The target is aminodeoxychorismate synthase component 2 from Bacteroidota.

Target sequence: MKILVIDNFDSFTYNLVHYIEHITGVKPDVKRNNEIKAAEAGDYDKICISPGPGLPSEAGITKEVIRLWAPQKSMLGVCLGHQSLAEVFGGTLKNLDTVMHGVSRTVRVLKADMLFANIPERFEAGRYHSWVIDNPGILEVIAEDDDKNIMAVKHPQFNVYGVQFHPESIMTPEGMNIMSNWILKT

Starting minibinder: SIKKLTAAEKADILEVLVKIREEILKAGPGITIEEAPAKYYKIVTAEGLTSDAIFIRNLVFEYALIAIAKGEYKPKSDEEIEKQIDEVEEKN

Predicted complex (target, then binder):
Amino acid sequence: MKILVIDNFDSFTYNLVHYIEHITGVKPDVKRNNEIKAAEAGDYDKICISPGPGLPSEAGITKEVIRLWAPQKSMLGVCLGHQSLAEVFGGTLKNLDTVMHGVSRTVRVLKADMLFANIPERFEAGRYHSWVIDNPGILEVIAEDDDKNIMAVKHPQFNVYGVQFHPESIMTPEGMNIMSNWILKT
Amino acid sequence: SIKKLTAAEKADILEVLVKIREEILKAGPGITIEEAPAKYYKIVTAEGLTSDAIFIRNLVFEYALIAIAKGEYKPKSDEEIEKQIDEVEEKN
Repeated sequence: MKILVIDNFDSFTYNLVHYIEHITGVKPDVKRNNEIKAAEAGDYDKICISPGPGLPSEAGITKEVIRLWAPQKSMLGVCLGHQSLAEVFGGTLKNLDTVMHGVSRTVRVLKADMLFANIPERFEAGRYHSWVIDNPGILEVIAEDDDKNIMAVKHPQFNVYGVQFHPESIMTPEGMNIMSNWILKT
Repeated sequence: SIKKLTAAEKADILEVLVKIREEILKAGPGITIEEAPAKYYKIVTAEGLTSDAIFIRNLVFEYALIAIAKGEYKPKSDEEIEKQIDEVEEKN
């Protein structure tokens, strides 16, 4: 199993790398969104798309990788990566009235899914964002926060997931279990 | 589980964490974490560090960001950061 992490210039990308290495016993390859061509992501079985600054249109090859490989590859988009999935699959983003940076908030699981296998219906998760998905497009909403902001999505056909919260944060106690579910159960 | 860090690895991550502390202090009393992941990306280098060392450094860094978000941030001395590195390593 070969795993790629696309680094969208986030200081905490290597927390995701550490979690993946802990779960699989193998360090994933890490490539910045401007270091490879989208076709090269085809060498991997699973692709994790990191958080990052700005909007999906500013995230180098990220949206192209999703368009090209989502039909064939397992994917998890985190924060900016989750937002990038939405834009590729017909969704839109909106700016939040209340900016979430460095805070823990409750996430509620809306639908049974292997991503949340053995995860409590309500759990605490770290938030570092000022944008959220407004319209999910063709993506299914599988979790929300208490304000009904979308917190997790899945593609109805492809093995492709997004989470708005940060599983790699110390504020997300279930984060390792969620990453393990994505890698081992989906 | 994390492989135990060498003394050299701990010295390297301490140096980065000290630089992060100094950048936080330059931002002054109105500091926010909205910009922190991007602002500190250039300081937070993977060059010459193991995955385990980077992870421990990032945990210590995130504790600082959480304290800032709560309005409870107090800068730690170099020695206090060094102790925190050891405590975080032991827990992980």

All structures and effects described here come from comparing computed models, and none is measured.

Y41R/L59Y changes two positions in the starting design, which is the initial baseline. Tyr41, in the binder's second helix, lies against the target's Asp7, Phe9, Asp10 and Arg32 and hydrogen-bonds to Asp7 and Arg32. The binder's Leu59, in the third helix, touches the target's Ile170. The pair is expected to weaken binding, so the baseline stays. Tyr59 still meets Ile170, but Arg41 reaches only the target's Ser11, and the binder's Ala38 leaves the target's Pro53. Losing the tyrosine's network at 41 is the likelier cause, though neither replacement is tested alone.

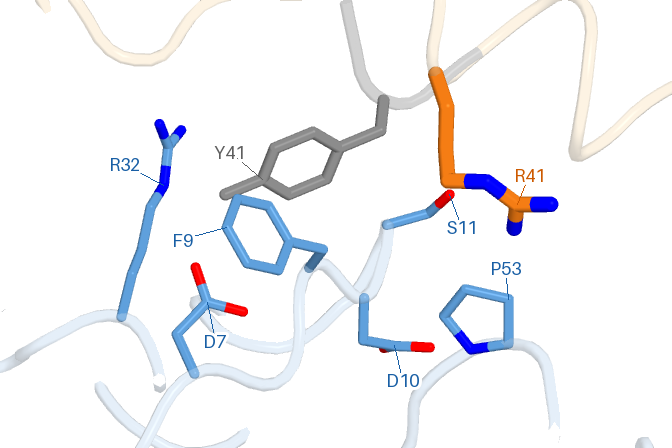
Y41R near the target's Asp7, Phe9, Asp10, Ser11 and Arg32, with the old side chain gray, the new one orange and target residues blue. Throughout, dashed lines are the polar contacts of just the one model drawn; some don't hold up in repeat predictions, and the text doesn't count them.

E62A/I66V shortens two side chains in the binder's third helix. Glu62 rests against the target's Phe12 and hydrogen-bonds to Tyr128, Ser169 and the backbone of Ile170, while Ile66 covers the target's Ile170 and Met171. The variant's predicted engagement with the target fades sharply, and it is dropped. No reliable complex emerges. Alanine cannot make the glutamate's hydrogen bonds, which probably matters more than trimming the isoleucine.

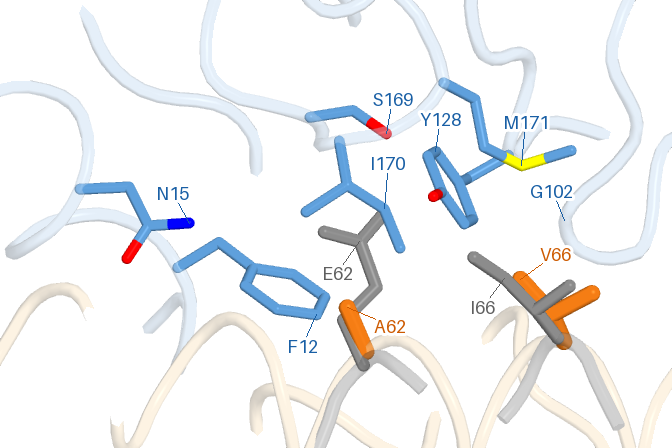
E62A/I66V with the target's Phe12, Tyr128, Ser169, Ile170 and Met171.

S1G/E34K/E62T alters the binder's Ser1, which grazes the target's His22, Glu34, which touches the target's Val99, and Glu62 again. If these are introduced, the predicted verdict is severe impairment, and the baseline stands. The binder's placement becomes uncertain. Threonine is polar, but it is uncharged and probably too short to reach the glutamate's partners.

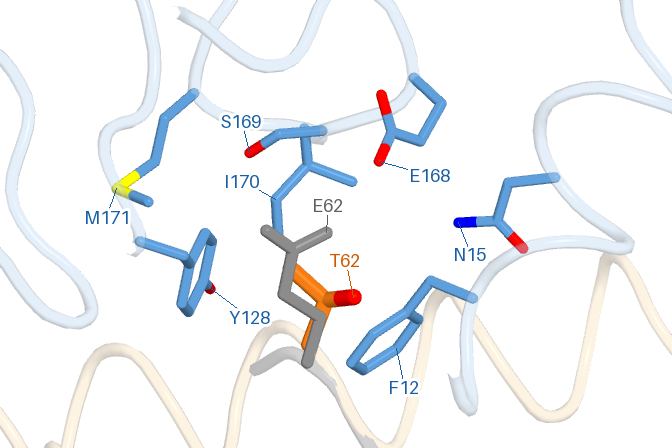
E62T laid onto the baseline's pose, near the target's Tyr128, Ser169 and Ile170.

P37L/F55Y/N58I spans the binder's second and third helices. Pro37 makes a backbone hydrogen bond to the target's Ser11, and Phe55 lies across the target's Asn15, His18 and Tyr19. The binder's Asn58 touches the target's Phe12 and hydrogen-bonds to Asn15 and the Ser11 backbone. Following these replacements, the target is predicted to be bound far worse than by the baseline, which is kept. There is no dependable model of the contacts, but an isoleucine side chain cannot supply the asparagine's hydrogen bonds, making N58I a suspect.

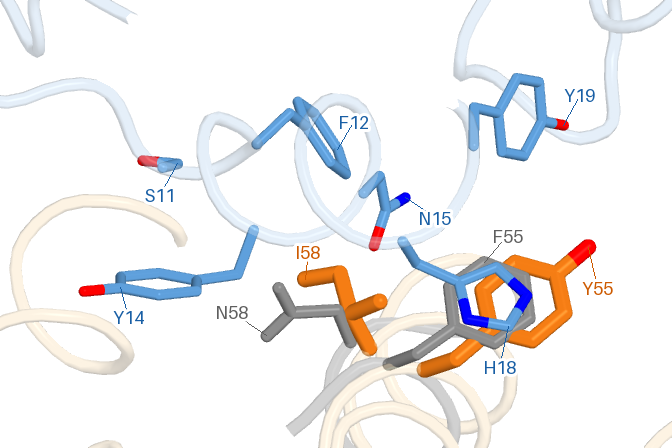
N58I and F55Y beside the target's Ser11, Phe12, Asn15, His18 and Tyr19.

E34K alone reverses the charge of the binder residue that touches the target's Val99. After it, the modelled binder holds on about as tightly as the baseline, and the replacement is not adopted. Lys34 shifts to the target's His101, adding a backbone hydrogen bond, while the binder's Asn58 loses its bond to the target's Ser11. Charge seems unimportant here, which points to E62T as the likelier problem in S1G/E34K/E62T.

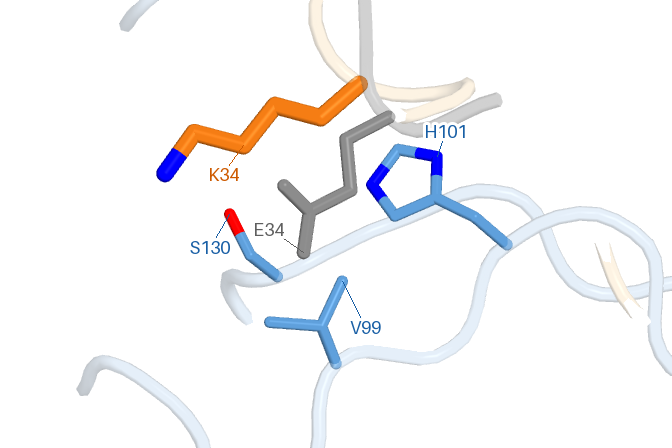
E34K near the target's Val99, His101 and Ser130.

F55H/N58W replaces the binder's ring over the target's His18 and Tyr19, along with the asparagine bonded to the target's Ser11 and Asn15. It is expected to weaken binding greatly and is set aside. No convincing bound arrangement is found. Tryptophan may be too bulky for the asparagine's place, and histidine offers a smaller, more polar surface than phenylalanine.

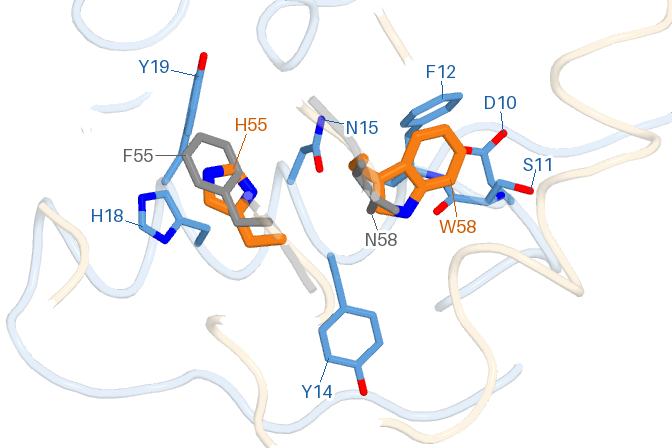
N58W and F55H laid onto the baseline's pose, with the target's Ser11, Phe12, Asn15, His18 and Tyr19.

L65G removes a third-helix side chain of the binder that rests on the target's Phe12. Predicted engagement falls steeply, so the leucine stays. Gly65 makes no lasting contact, and the binder's Ala38 parts from the target's Pro53. This single replacement shows that the position matters, probably because leucine buries part of Phe12, and perhaps also because glycine destabilizes helices.

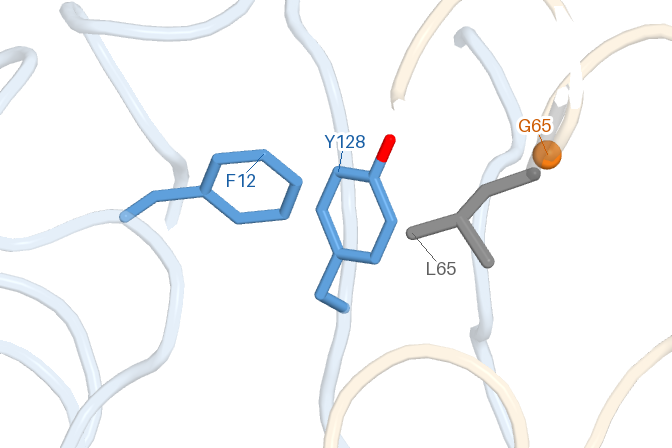
L65G beside the target's Phe12 and Tyr128.

E34D/N58R/L65E changes the binder's Glu34, next to the target's Val99, and its Asn58 and Leu65, which both touch the target's Phe12. The computed verdict is a large impairment, leaving the baseline in place. The complex cannot be modelled with confidence. Two charged side chains around a hydrophobic ring are a plausible cause, and arginine is also much longer than the asparagine that bonded to the target's Ser11 and Asn15.

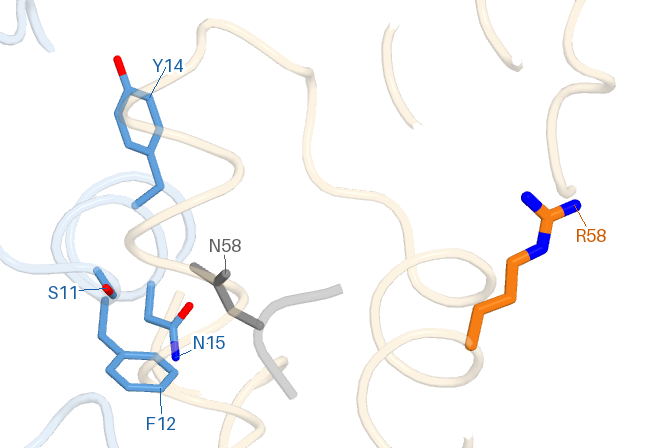
N58R laid onto the baseline's pose, near the target's Ser11, Phe12, Tyr14 and Asn15.

S51E/F55H/L59Y runs along the binder's third helix, where Ser51 hydrogen-bonds to the target's Glu21, Phe55 covers the target's Asn15, His18 and Tyr19, and Leu59 meets the target's Ile170. The target is predicted to be bound much worse than by the baseline, and the variant is discarded. Its position on the target is unresolved. Glu51 could repel Glu21, but both other replacements have also appeared in weaker variants, so the blame cannot be assigned.

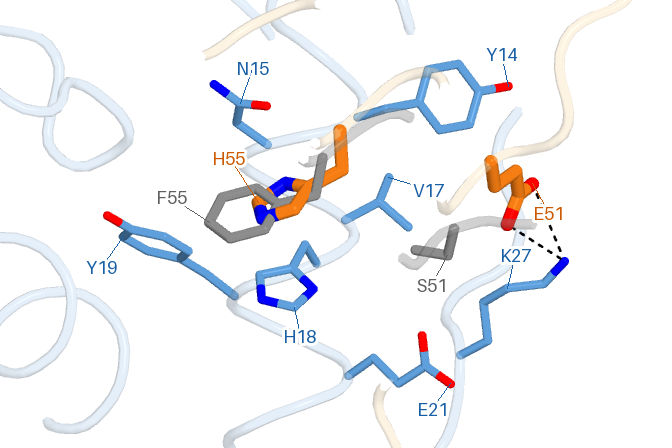
F55H and S51E with the target's Asn15, His18, Tyr19, Glu21 and Lys27.

P37M replaces the binder's second-helix proline, whose contact is a backbone hydrogen bond to the target's Ser11. After it, the binder is predicted to hold on more tightly, and this becomes the baseline. Met37 keeps the bond and settles against the target's Ser11 and Phe12. The binder's Tyr40 also reaches Ser11, although its Ala38 loses the target's Pro53 and its Asn58 loses the bond to Ser11. A flexible hydrophobic chain probably fills space beside Phe12 that proline leaves open. Leucine was tried here only with other replacements, so the two cannot be compared.

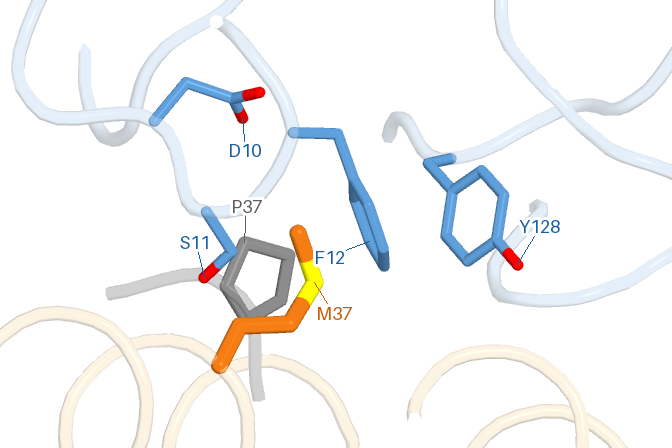
P37M near the target's Asp10, Ser11, Phe12 and Tyr128.

Y63L/I66Y changes the binder's Tyr63, on the target's Ile170, and Ile66, on the target's Met171. It is expected to weaken binding and is not kept. Both new residues touch the same partners as before, so the contacts do not explain the loss. Tyrosine may simply fit less well than a compact aliphatic group at 66.

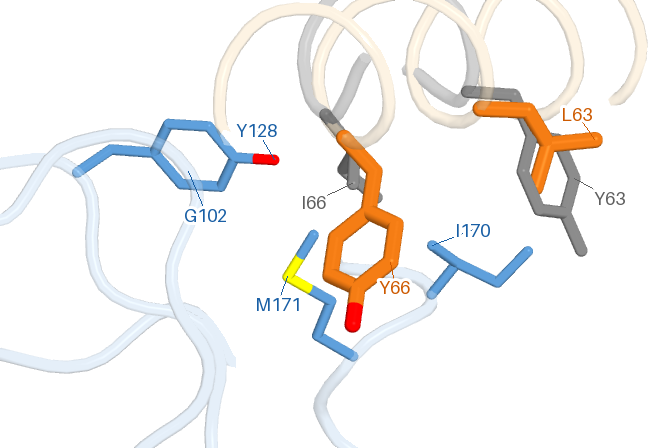
I66Y and Y63L beside the target's Ile170 and Met171.

F55Y alone adds a hydroxyl to the binder's ring over the target's Asn15, His18 and Tyr19. Engagement likely remains steady, and the baseline is unchanged. Tyr55 keeps those contacts and adds a hydrogen bond to Tyr19, which may do little more than replace bonds to water. This tolerance suggests that the trouble in P37L/F55Y/N58I lay with the other replacements.

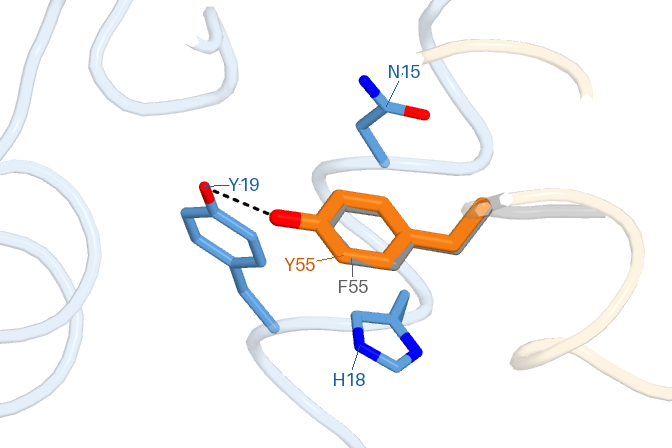
F55Y against the target's Asn15, His18 and Tyr19.

S1N/M37F/F61N alters the binder's Ser1, close to the target's His22, Met37, on the target's Ser11 and Phe12, and Phe61, also on Phe12. If these are introduced, the prediction is severe impairment, so the baseline holds. No trustworthy complex results. Asn61 would take hydrophobic cover away from Phe12, and a rigid ring at 37 may not fit where methionine does.

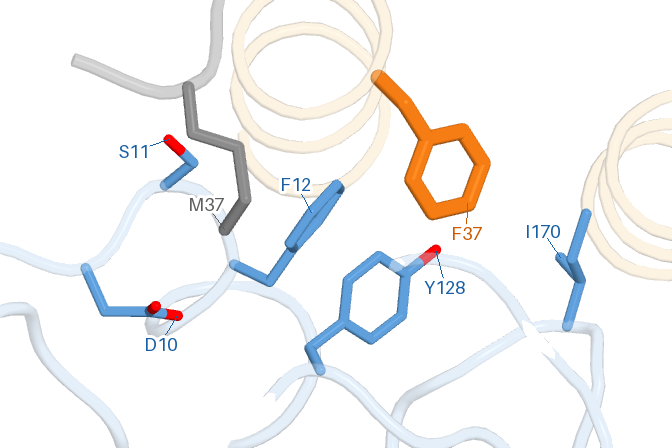
M37F laid onto the baseline's pose, near the target's Ser11, Phe12 and Tyr128.

I54K/F55Y changes the binder's Ile54, which leans on the target's Tyr14, and Phe55, over the target's Asn15, His18 and Tyr19. The target is predicted to be bound about as well as by the baseline, which remains. Tyr55 again bonds to Tyr19, and Lys54 still lies on Tyr14, presumably using its hydrocarbon stem. Its charge comes near the target's Lys27, however, and the binder's Ala46 loses Tyr14, so small gains and losses may cancel.

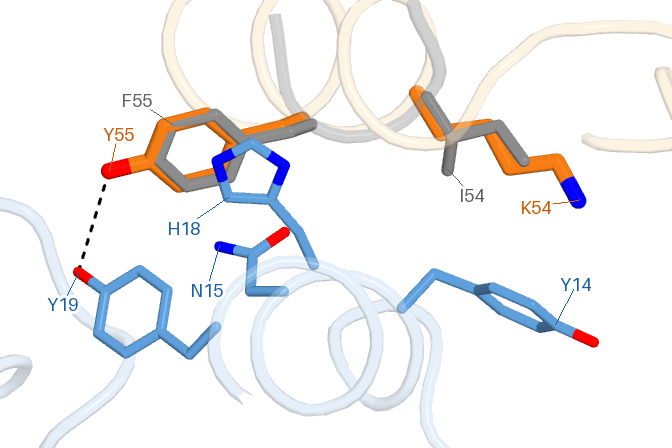
F55Y and I54K with the target's Tyr14, Asn15, His18 and Tyr19.

I54K/R57S pairs the same replacement beside the target's Tyr14 with one at the binder's Arg57, which has no persistent target contact. The modelled binder now holds on more tightly, and the variant becomes the baseline. Lys54 stays on Tyr14 without approaching the target's Lys27, and Ser57 makes no stable contact. The binder's Ser1 gains a backbone hydrogen bond to the target's His22, and its Tyr41 reaches the target's Ser11. Against that, the binder's Met37, Ala46 and Ser51 lose their links to the target's Ser11, Tyr14 and Glu21 respectively, and its Asp52 nears the like-charged Glu21. These shifts give no clear explanation. Removing a positive charge one turn from Lys54 may help, but R57S is not tested alone.

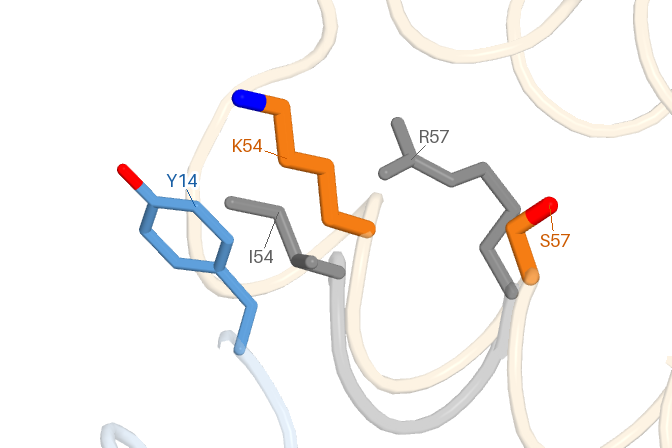
I54K and R57S near the target's Tyr14.

M37Q/T45V/E62I changes the binder's Met37, now against the target's Tyr128, Thr45, just within reach of the target's Arg32, and Glu62, bonded to the target's Tyr128, Ser169 and Ile170. It is expected to weaken binding drastically and is dropped. The binder finds no well-defined placement. Isoleucine at 62 offers bulk without hydrogen bonds, a likely cause, though the more polar Gln37 could contribute.

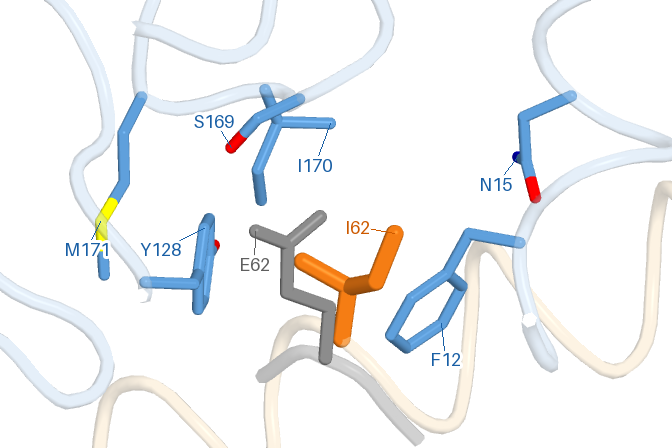
E62I with the target's Phe12, Tyr128, Ser169 and Ile170.

K54W/E62K puts a large ring at the binder position on the target's Tyr14 and reverses the charge facing the target's Tyr128, Ser169 and Ile170. Predicted engagement fades badly, and the baseline is retained. Again the complex is too uncertain to read. Lysine cannot accept hydrogen bonds as a carboxylate does, which fits the losses in every variant lacking Glu62. The tryptophan's share is unknown.

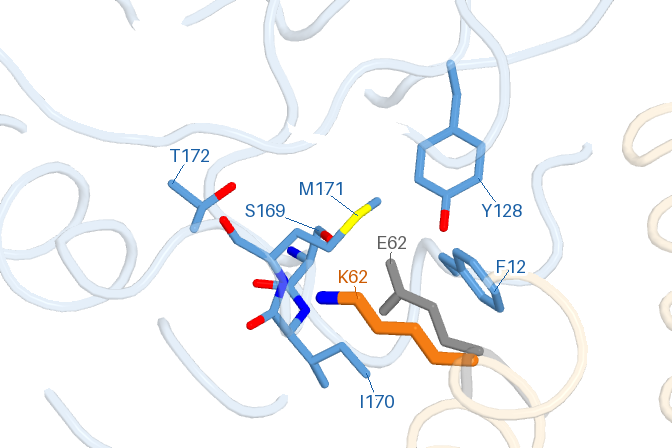
E62K laid onto the baseline's pose, near the target's Tyr128, Ser169 and Ile170.

T45E/F55Y/Y63K changes the binder's Thr45, which brushes the target's Arg32, Phe55, over the target's Asn15, His18 and Tyr19, and Tyr63, on the target's Ile170. The predicted verdict is improvement, and all three are carried forward. Glu45 forms a salt bridge with Arg32, Tyr55 keeps the ring's contacts without a bond to Tyr19, and Lys63 only skims Ile170. The salt bridge is the most plausible gain, since F55Y alone was neutral, but T45E is not isolated.

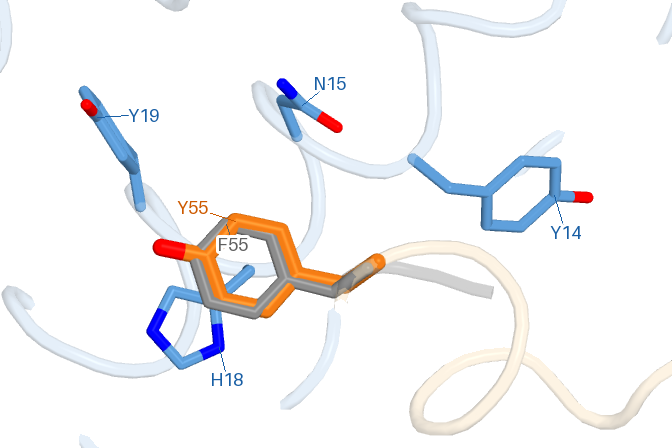
F55Y beside the target's Tyr14, Asn15, His18 and Tyr19.

This variant is the best overall. It carries P37M/T45E/I54K/F55Y/R57S/Y63K, has a confidently modelled interface and is predicted to bind far better than the starting design.

Final sequence: SIKKLTAAEKADILEVLVKIREEILKAGPGITIEEAMAKYYKIVEAEGLTSDAKYISNLVFEKALIAIAKGEYKPKSDEEIEKQIDEVEEKN

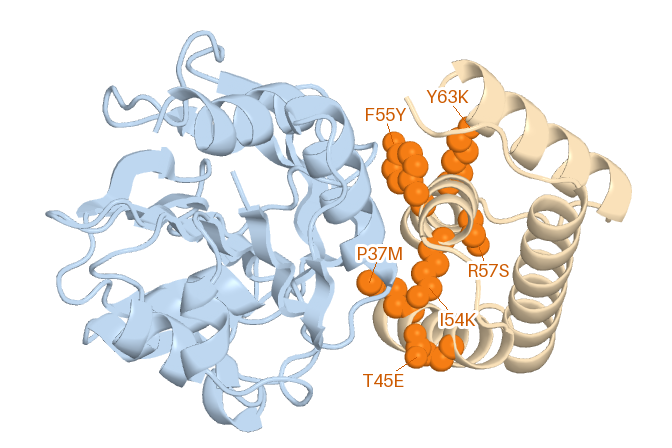
The final complex, with the target pale blue, the binder pale orange and side chains that differ from the start as orange spheres.

The predictions favor a binder that surrounds the target's Phe12 with hydrophobic side chains: methionine at 37, phenylalanine at 61 and leucine at 65, with single replacements supporting 37 and 65. Beside these, they favor glutamate at 62 for the target's Tyr128, Ser169 and Ile170 backbone, and asparagine at 58 for the target's Ser11 backbone and Asn15. Every variant replacing either loses heavily in the models, though always with other changes present.

Further out, the favored binder has tyrosine at 41 and glutamate at 45 facing the target's Arg32, phenylalanine or tyrosine at 55 over the target's His18 and Tyr19, and isoleucine at 66 on the target's Ile170 and Met171. Binder positions 34, 54, 57 and 63 appear more forgiving. The predictions argue against glycine at 65, charged or polar replacements for the hydrophobic residues around the target's Phe12, and trading the hydrogen-bonding side chains at 58 and 62 for bulk or positive charge.